Researcher: The target is a DUF3240 domain-containing protein from Piscirickettsiaceae.

Target sequence: MNSMPIFEHCLFRLQFDSELYDNVTDALLSYPQRELTFVALPVQAHTYPLESITEQVSGYKSKTLLEVTVHCNEARAIYQHLRGLLPNAALQLQLMPLLQPDWL

Starting nanobody, numbered sequentially along the chain: QVQLVESGGGSVQAGGSLRLSCAASGVTSSTFGLGWFRQAPGKQREFVAAIILKTGILYYADSVKGRFTITRDNAKNTMYLQMDSLKPEDTAVYYCNAMDILSDGRRYDYWGQGTQVTVSS

A model of the two together, with the target as the first chain:
């Protein structure tokens, strides 16, 4: 059995309704193991159905795309922390391994 | 002002048990968690366990899962760490801490003075 590459760091990406911004960022800031740092981008999501009057007027959903660089082995703990504080929030998670070039 | 007083440290043989206590006063609405960290000589302080105050959700470092139990009493002013099946690698100064979010959004941790736990083989 050949060994698989081991990725040390992962990009922990969340997408959620921008109305949840304060709830999600407060939850991330309260992660007990260590202080998390992150970036967030407001995005226009062209997904259906458009549900609110504001969305029907604008033609898109207002979402936030938030990214944290994490050790891949802590991603489950961070997600479980978020689920514990926000059990009913619709959070879309993508976990992407990061290459660490030897020239950086 | 948050004040933290640890007790219960000591020396035990491997396989033994100890119970640490932390009396926490001055905890405010900005305090989101109470926990335990430890630091062995020549090593960085590491996370051991925590309770999230709003939810009661418990967190444990992988190295202590199944052996250590964090609890909090009904008054929510005293926290305990029950340490079972102790190993020599658990030898460290154990710190109780309170985890706050300041008004500017930054995390701030309050620390007790620490209590020594020594596990001999």
């Amino acid at each position: 059995m050949n060994s698989m590459p081991i990725f040390e760091h992962c990009l922990f990406r969340l997408q959620f309704d921008s109305e949840l911004y304060d709830n999600v960022t407060d939850a991330l800031l309260s992660y007990p193991q260590r202080e998390l740092t992150f970036v967030a981008l407001p995005v226009q999501a062209h997904t259906y159905p458009l549900e609110s009057i504001t969305e029907q007027v604008s033609g898109y959903k207002s979402k936030t795309l938030l990214e944290v660089t994490v050790h891949c082995n802590e991603a489950r703990a961070i997600y479980q922390h978020l689920r514990g504080l926000l059990p009913n929030a619709a959070l879309q998670l993508q976990l992407m391994p990061l290459l660490q070039p030897d020239w950086l | 002002q948050v004040q933290l007083v640890e007790s219960g440290g000591g020396s035990v043989q491997a396989g033994g048990s100890l119970r640490l206590s932390c009396a926490a006063s001055g905890v405010t609405s900005s305090t989101f968690g109470l926990g335990w960290f430890r630091q062995a000589p020549g090593k960085q302080r590491e996370f051991v366990a925590a309770i999230i105050l709003k939810t009661g959700i418990l967190y444990y470092a992988d190295s202590v899962k199944g052996r250590f139990t964090i609890t909090r009493d009904n008054a929510k002013n005293t926290m305990y760490l029950q340490m079972d099946s102790l190993k020599p690698e658990d030898t460290a100064v154990y710190y109780c801490n309170a985890m706050d979010i300041l008004s500017d959004g930054r995390r701030y941790d309050y620390w007790g003075q620490g209590t020594q736990v020594t596990v001999s083989s």

The structures and binding effects discussed here are all computed, not measured.

What does Ile52Phe do in the nanobody's CDR2?

Modeller: It underperforms the starting design in silico. Neither has a reliable predicted pose, so contacts cannot explain the difference.

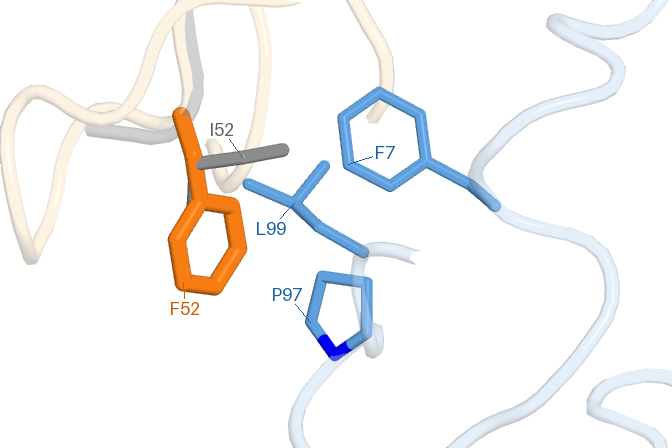
Ile52Phe near target Phe7 and Pro97, with the old binder overlaid on the new pose (old side chain gray, new orange, target blue). In every panel, a dashed line is a polar contact in that particular model; the discussion ignores those that don't recur across predictions.

Researcher: And Phe32Asn + Met99Phe + Arg107Tyr, across CDR1 and CDR3?

Modeller: This is also a poorer predicted binder than the start, again with no dependable pose to interpret.

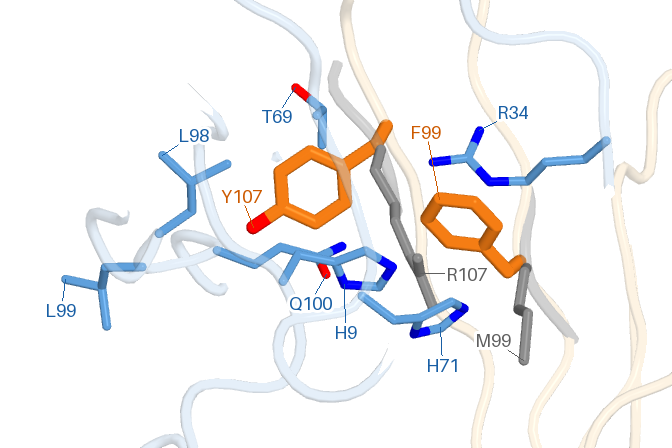
Arg107Tyr and Met99Phe near target Arg34 and His71, old binder overlaid on the new pose.

Researcher: What about Phe32Trp?

Modeller: It is predicted to bind far better and becomes the current lead. A well-defined pose emerges, with Trp32 against target Asp26, Ser30 and Leu85. The larger indole ring probably bridges these helical residues better than phenylalanine can.

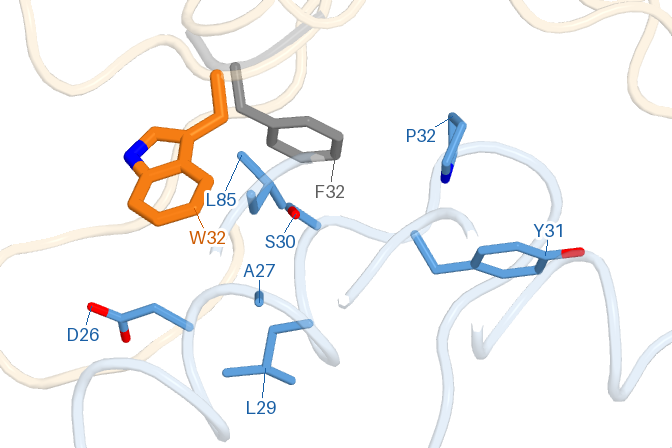
Phe32Trp with target Asp26, Ser30 and Leu85.

Researcher: Building on Trp32, how does Ile52Met + Ile57Asp fare?

Modeller: The modelled interface deteriorates sharply, leaving no clear pose. In the lead, Ile52 rests on target Pro32 and His81, while Ile57 grazes Gly84. Either CDR2 substitution could be responsible.

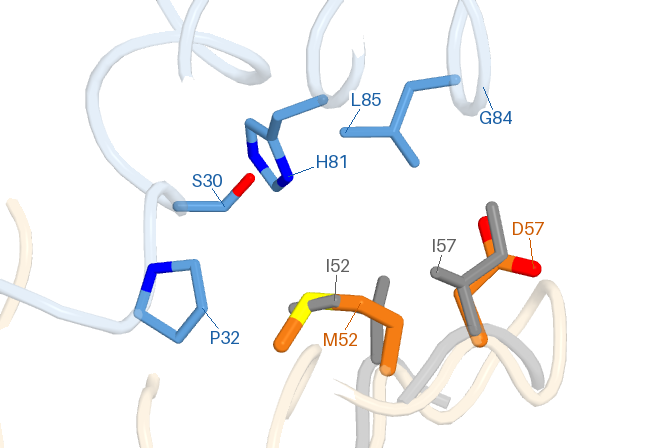
Ile52Met and Ile57Asp on the earlier pose, near target Pro32, His81 and Gly84.

Researcher: And Trp32Tyr + Ile52Asn + Met99Leu?

Modeller: Predicted binding is much worse, and the pose becomes uncertain. The round shrinks the Trp32 ring, makes position 52 polar and reshapes the side chain lying on target Ser30. Their effects cannot be separated.

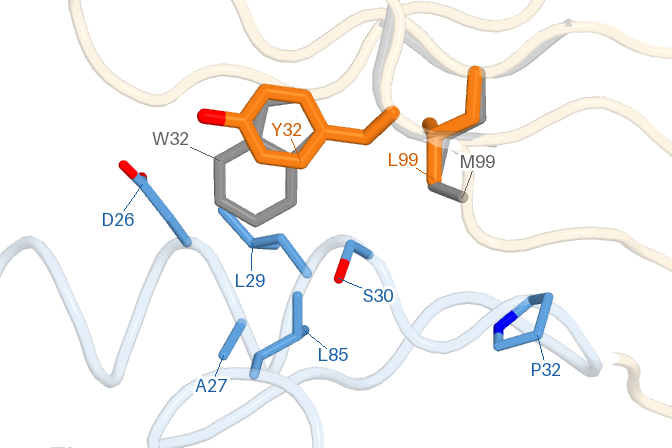
Trp32Tyr and Met99Leu on the earlier pose, near target Asp26, Ser30 and Leu85.

Researcher: What happens with Ile57Leu + Tyr59Asp + Gly105Asp?

Modeller: It underperforms badly in silico, with no settled pose. Tyr59 lies against target Pro32 and hydrogen-bonds to His81, a double role that short aspartate is unlikely to fill. Position 105 also skims target Asp26, so an acid there may be repelled.

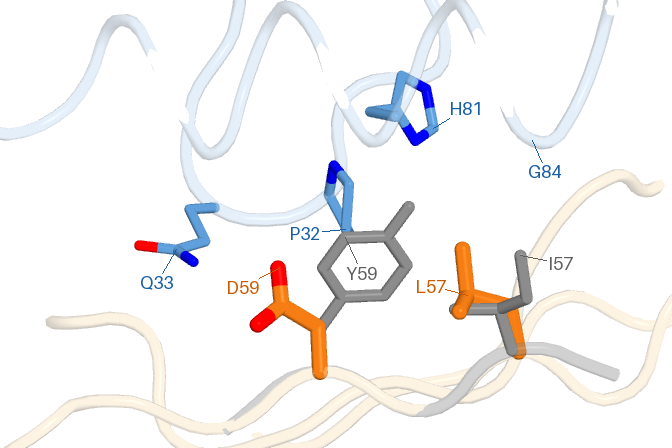
Tyr59Asp and Ile57Leu on the earlier pose, near target Pro32, His81 and Gly84.

Researcher: How about Trp32Leu + Thr55Ser + Gly105Asp?

Modeller: This is a far poorer predicted binder, without a defined pose. Trp32 and Thr55 both contact target Leu85, and shrinking them may uncover it, though Asp105 could also contribute.

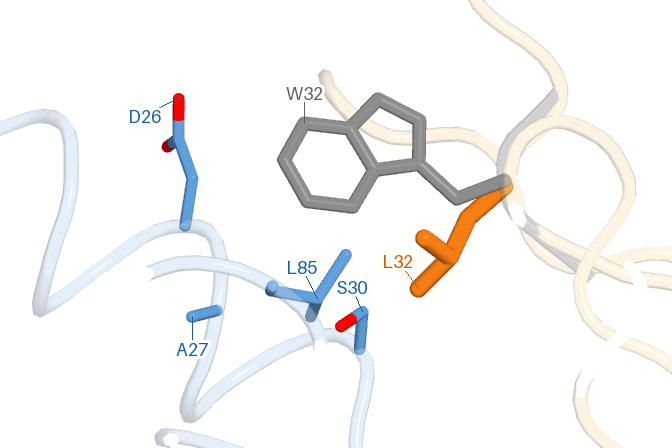
Trp32Leu on the earlier pose, near target Asp26, Ser30 and Leu85.

Researcher: And Trp32Tyr + Thr55Val + Met99Leu?

Modeller: It is predicted to bind worse. The nanobody leaves target Asp26, Ser30 and Leu85 for another site: Tyr32 and Leu99 meet target Met4 and Ile6, Tyr32 hydrogen-bonds to the Phe7 backbone, and Val55 touches Cys72. New contacts do not guarantee a better design.

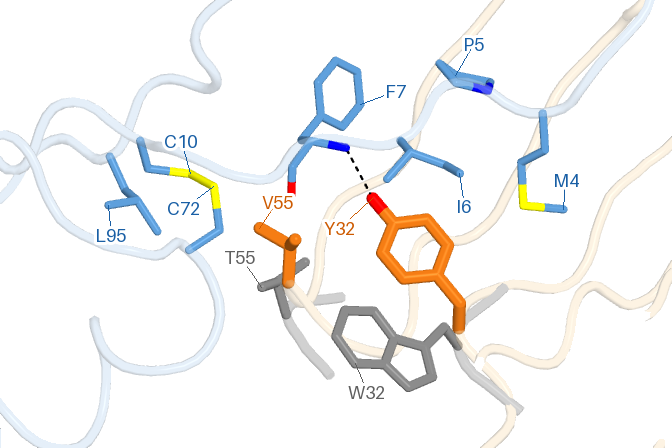
Trp32Tyr and Thr55Val near target Met4, Ile6 and Cys72, old binder overlaid on the new pose.

Researcher: What does Met99Trp + Arg107Tyr do in CDR3?

Modeller: It is predicted to destabilize the complex severely, and no firm pose remains. Arg107 hydrogen-bonds to the backbone of target Leu29 and Tyr31 and lies against Glu35. Tyrosine lacks its charge and multiple donors, while Trp99 may crowd target Ser30.

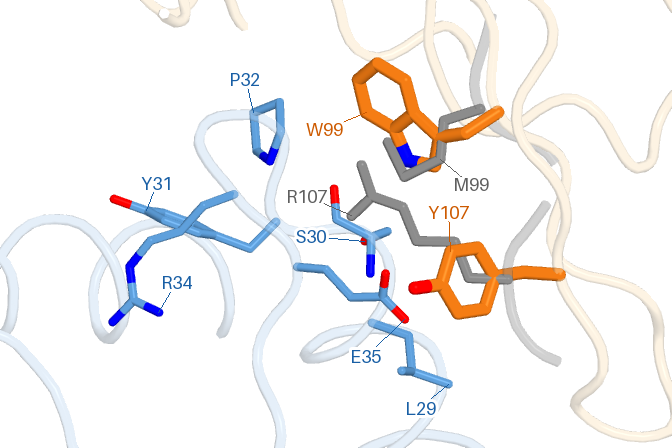
Arg107Tyr and Met99Trp on the earlier pose, near target Leu29, Ser30 and Glu35.

Researcher: And Ile57Asp by itself?

Modeller: It strongly underperforms the current lead in silico, with the pose unresolved. Ile57 only brushes target Gly84, which hardly explains so large an effect.

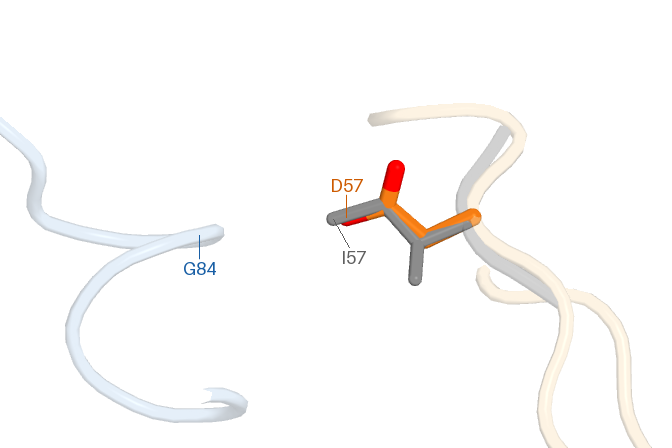
Ile57Asp on the earlier pose, near target Gly84.

Researcher: Ile52Met alone?

Modeller: The modelled interface deteriorates greatly and loses its definition. In this background, flexible methionine may hold target Pro32 and His81 less well than branched isoleucine.

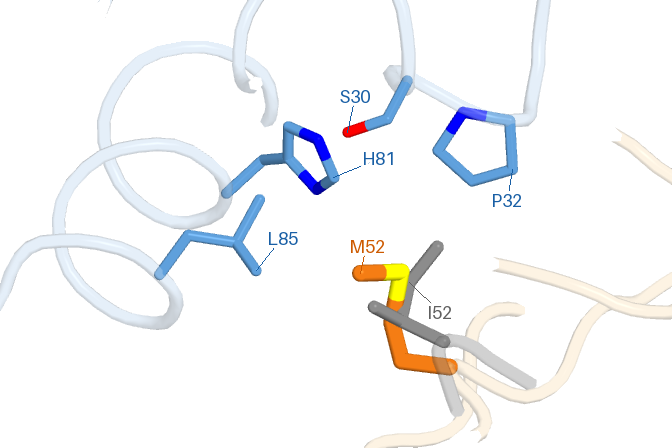
Ile52Met on the earlier pose, near target Pro32 and His81.

Researcher: What about Met99Val?

Modeller: That is predicted to bind far worse, with no trustworthy pose. Valine may be too short to keep methionine's contact with target Ser30, which this lead appears to need.

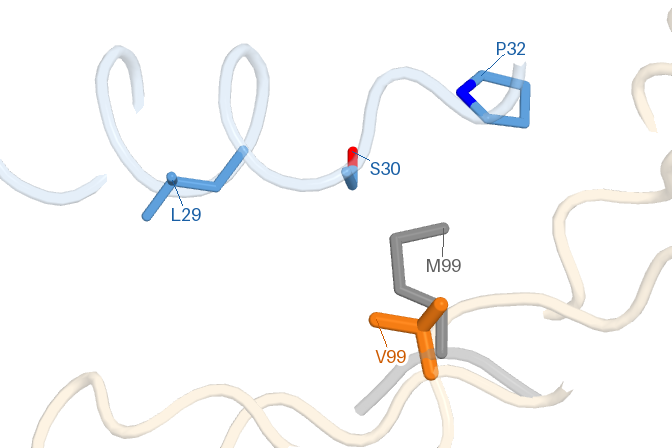
Met99Val on the earlier pose, near target Leu29 and Ser30.

Researcher: How does Lys54Ala + Tyr59Met fare?

Modeller: It is a much poorer predicted binder, and its placement is uncertain. Lys54 only grazes target Leu85, so the likelier cost is losing the Tyr59 ring on target Pro32 and its hydrogen bond to His81.

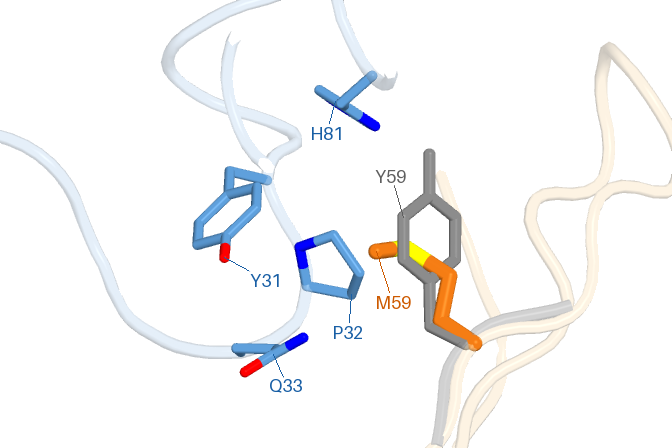
Tyr59Met on the earlier pose, near target Pro32 and His81.

Researcher: And Ile52Met + Asp104Gly?

Modeller: The pair outperforms the current lead in silico and replaces it. Met52 keeps target Pro32 and His81 and also reaches Leu85. Since Ile52Met alone underperforms, Asp104Gly makes the difference in this pairing, although position 104 has no lasting contact before or after. Glycine may relax CDR3, or removing a negative charge may help near the target's acidic residues.

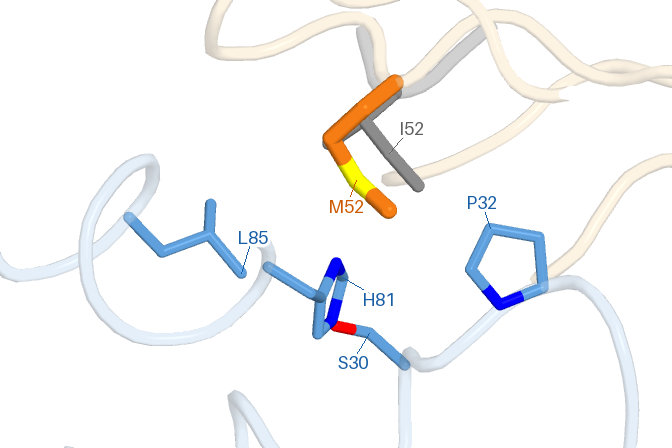
Ile52Met with target Pro32, His81 and Leu85.

Researcher: From that lead, what does Ala50Glu + Ile101Gly + Arg106Phe do?

Modeller: Predicted binding becomes far worse, with no stable placement. Ala50 sits against target Pro32, where a charge is probably unwelcome, and glycine removes the Ile101 side chain that covers target Asp26, Leu29 and Ser30. Arg106 merely brushes target Leu29.

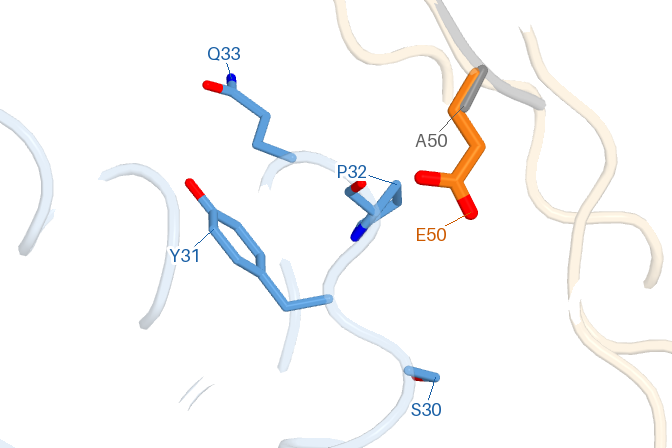
Ala50Glu on the earlier pose, near target Pro32 and Gln33.

Researcher: How about Gly33Pro + Ile57Asp + Met99Val?

Modeller: The modelled interface improves, making this the current lead. Gly33 has no steady contact, whereas Pro33 meets target Pro32 and may stiffen CDR1. Asp57 still grazes target Gly84, Val99 trades Ser30 for a light touch on Leu29, and Met52 loses His81. Ile57Asp and Met99Val each underperform on the earlier lead, so proline may compensate, but Met52 and Gly104 have also changed the background.

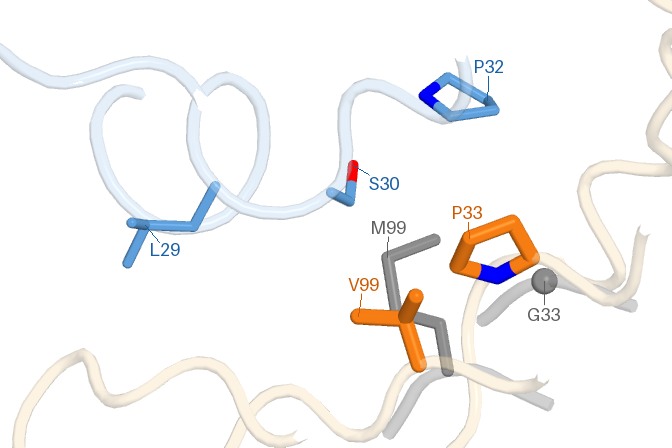
Met99Val and Gly33Pro with target Leu29, Ser30 and Pro32.

Researcher: With those carried forward, what of Ala50Trp + Ile101Lys?

Modeller: The variant underperforms heavily in silico and lacks a clear pose. Tryptophan probably overfills the space beside target Pro32, and lysine may not reproduce isoleucine's compact packing on target Leu29 and Ser30, even with Asp26 nearby.

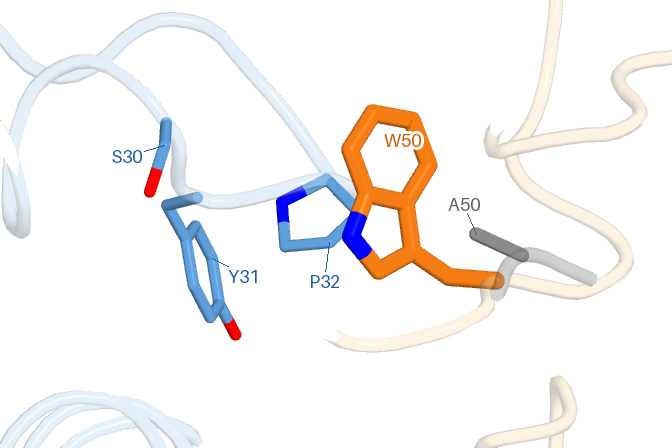
Ala50Trp on the earlier pose, near target Tyr31 and Pro32.

Researcher: And Pro33Leu?

Modeller: It is predicted to destabilize the complex greatly, leaving the pose in doubt. Both glycine and proline support a pose here, so leucine is probably too bulky beside target Pro32.

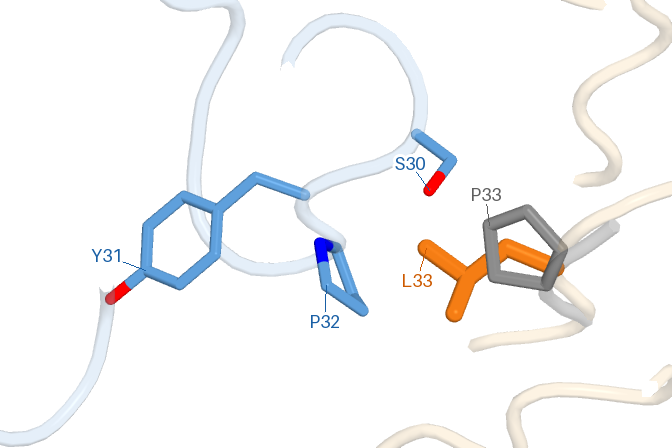
Pro33Leu on the earlier pose, near target Ser30 and Pro32.

Researcher: What does Ile101Ser + Arg107Leu do?

Modeller: It is predicted to bind far worse, without a reliable pose. Serine offers less surface to target Asp26, Leu29 and Ser30, and leucine cannot make arginine's hydrogen bonds to the target's Leu29 and Tyr31 backbone. Either loss could matter.

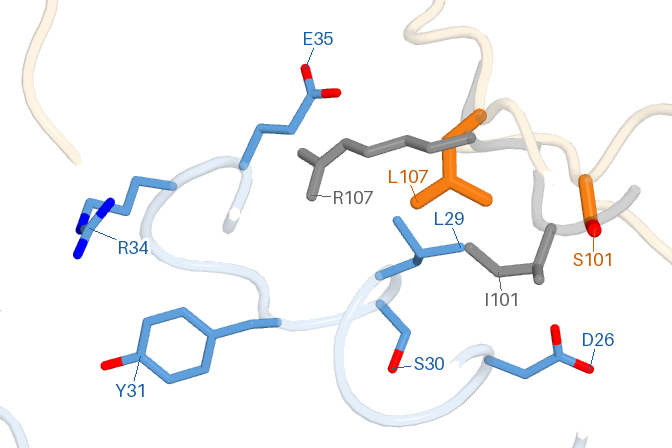
Arg107Leu and Ile101Ser on the earlier pose, near target Leu29, Tyr31 and Glu35.

Researcher: Which design comes out best overall?

Modeller: The one carrying Phe32Trp + Gly33Pro + Ile52Met + Ile57Asp + Met99Val + Asp104Gly. It is a far better predicted binder than the start, with a confidently modelled interface.

Its sequence: QVQLVESGGGSVQAGGSLRLSCAASGVTSSTWPLGWFRQAPGKQREFVAAIMLKTGDLYYADSVKGRFTITRDNAKNTMYLQMDSLKPEDTAVYYCNAVDILSGGRRYDYWGQGTQVTVSS

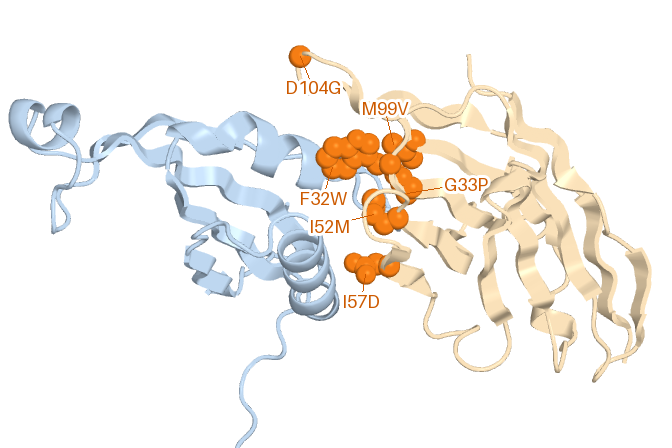
The whole final complex, with the target pale blue, the binder pale orange and side chains differing from the start as orange spheres.

Researcher: What does this target want from a binder?

Modeller: The predictions favor a large aromatic at binder position 32, with tryptophan spanning target Asp26, Ser30 and Leu85. They also favor a snug, largely nonpolar cradle for target Pro32, made of the binder's Pro33, Phe47, Ala50, Met52 and Tyr59. Framework Phe37 and Phe47 meet target Gln33, while Met52 and Lys54 cover Leu85.

They further favor keeping Tyr59 for its hydrogen bond to target His81, hydrophobic Ile101 over Leu29, and Arg107 for its bonds to the target backbone, although these are replaced only in combinations.

Avoid bulk at binder position 33, and probably bulk or charge at 50. Be wary of acids in CDR3, since target Asp26 and Glu35 are nearby and the binder's Asp109 already sits close to Glu35. Finally, Met52, Asp57 and Val99 each underperform when introduced alone, so the predictions favor them only in combination with other substitutions.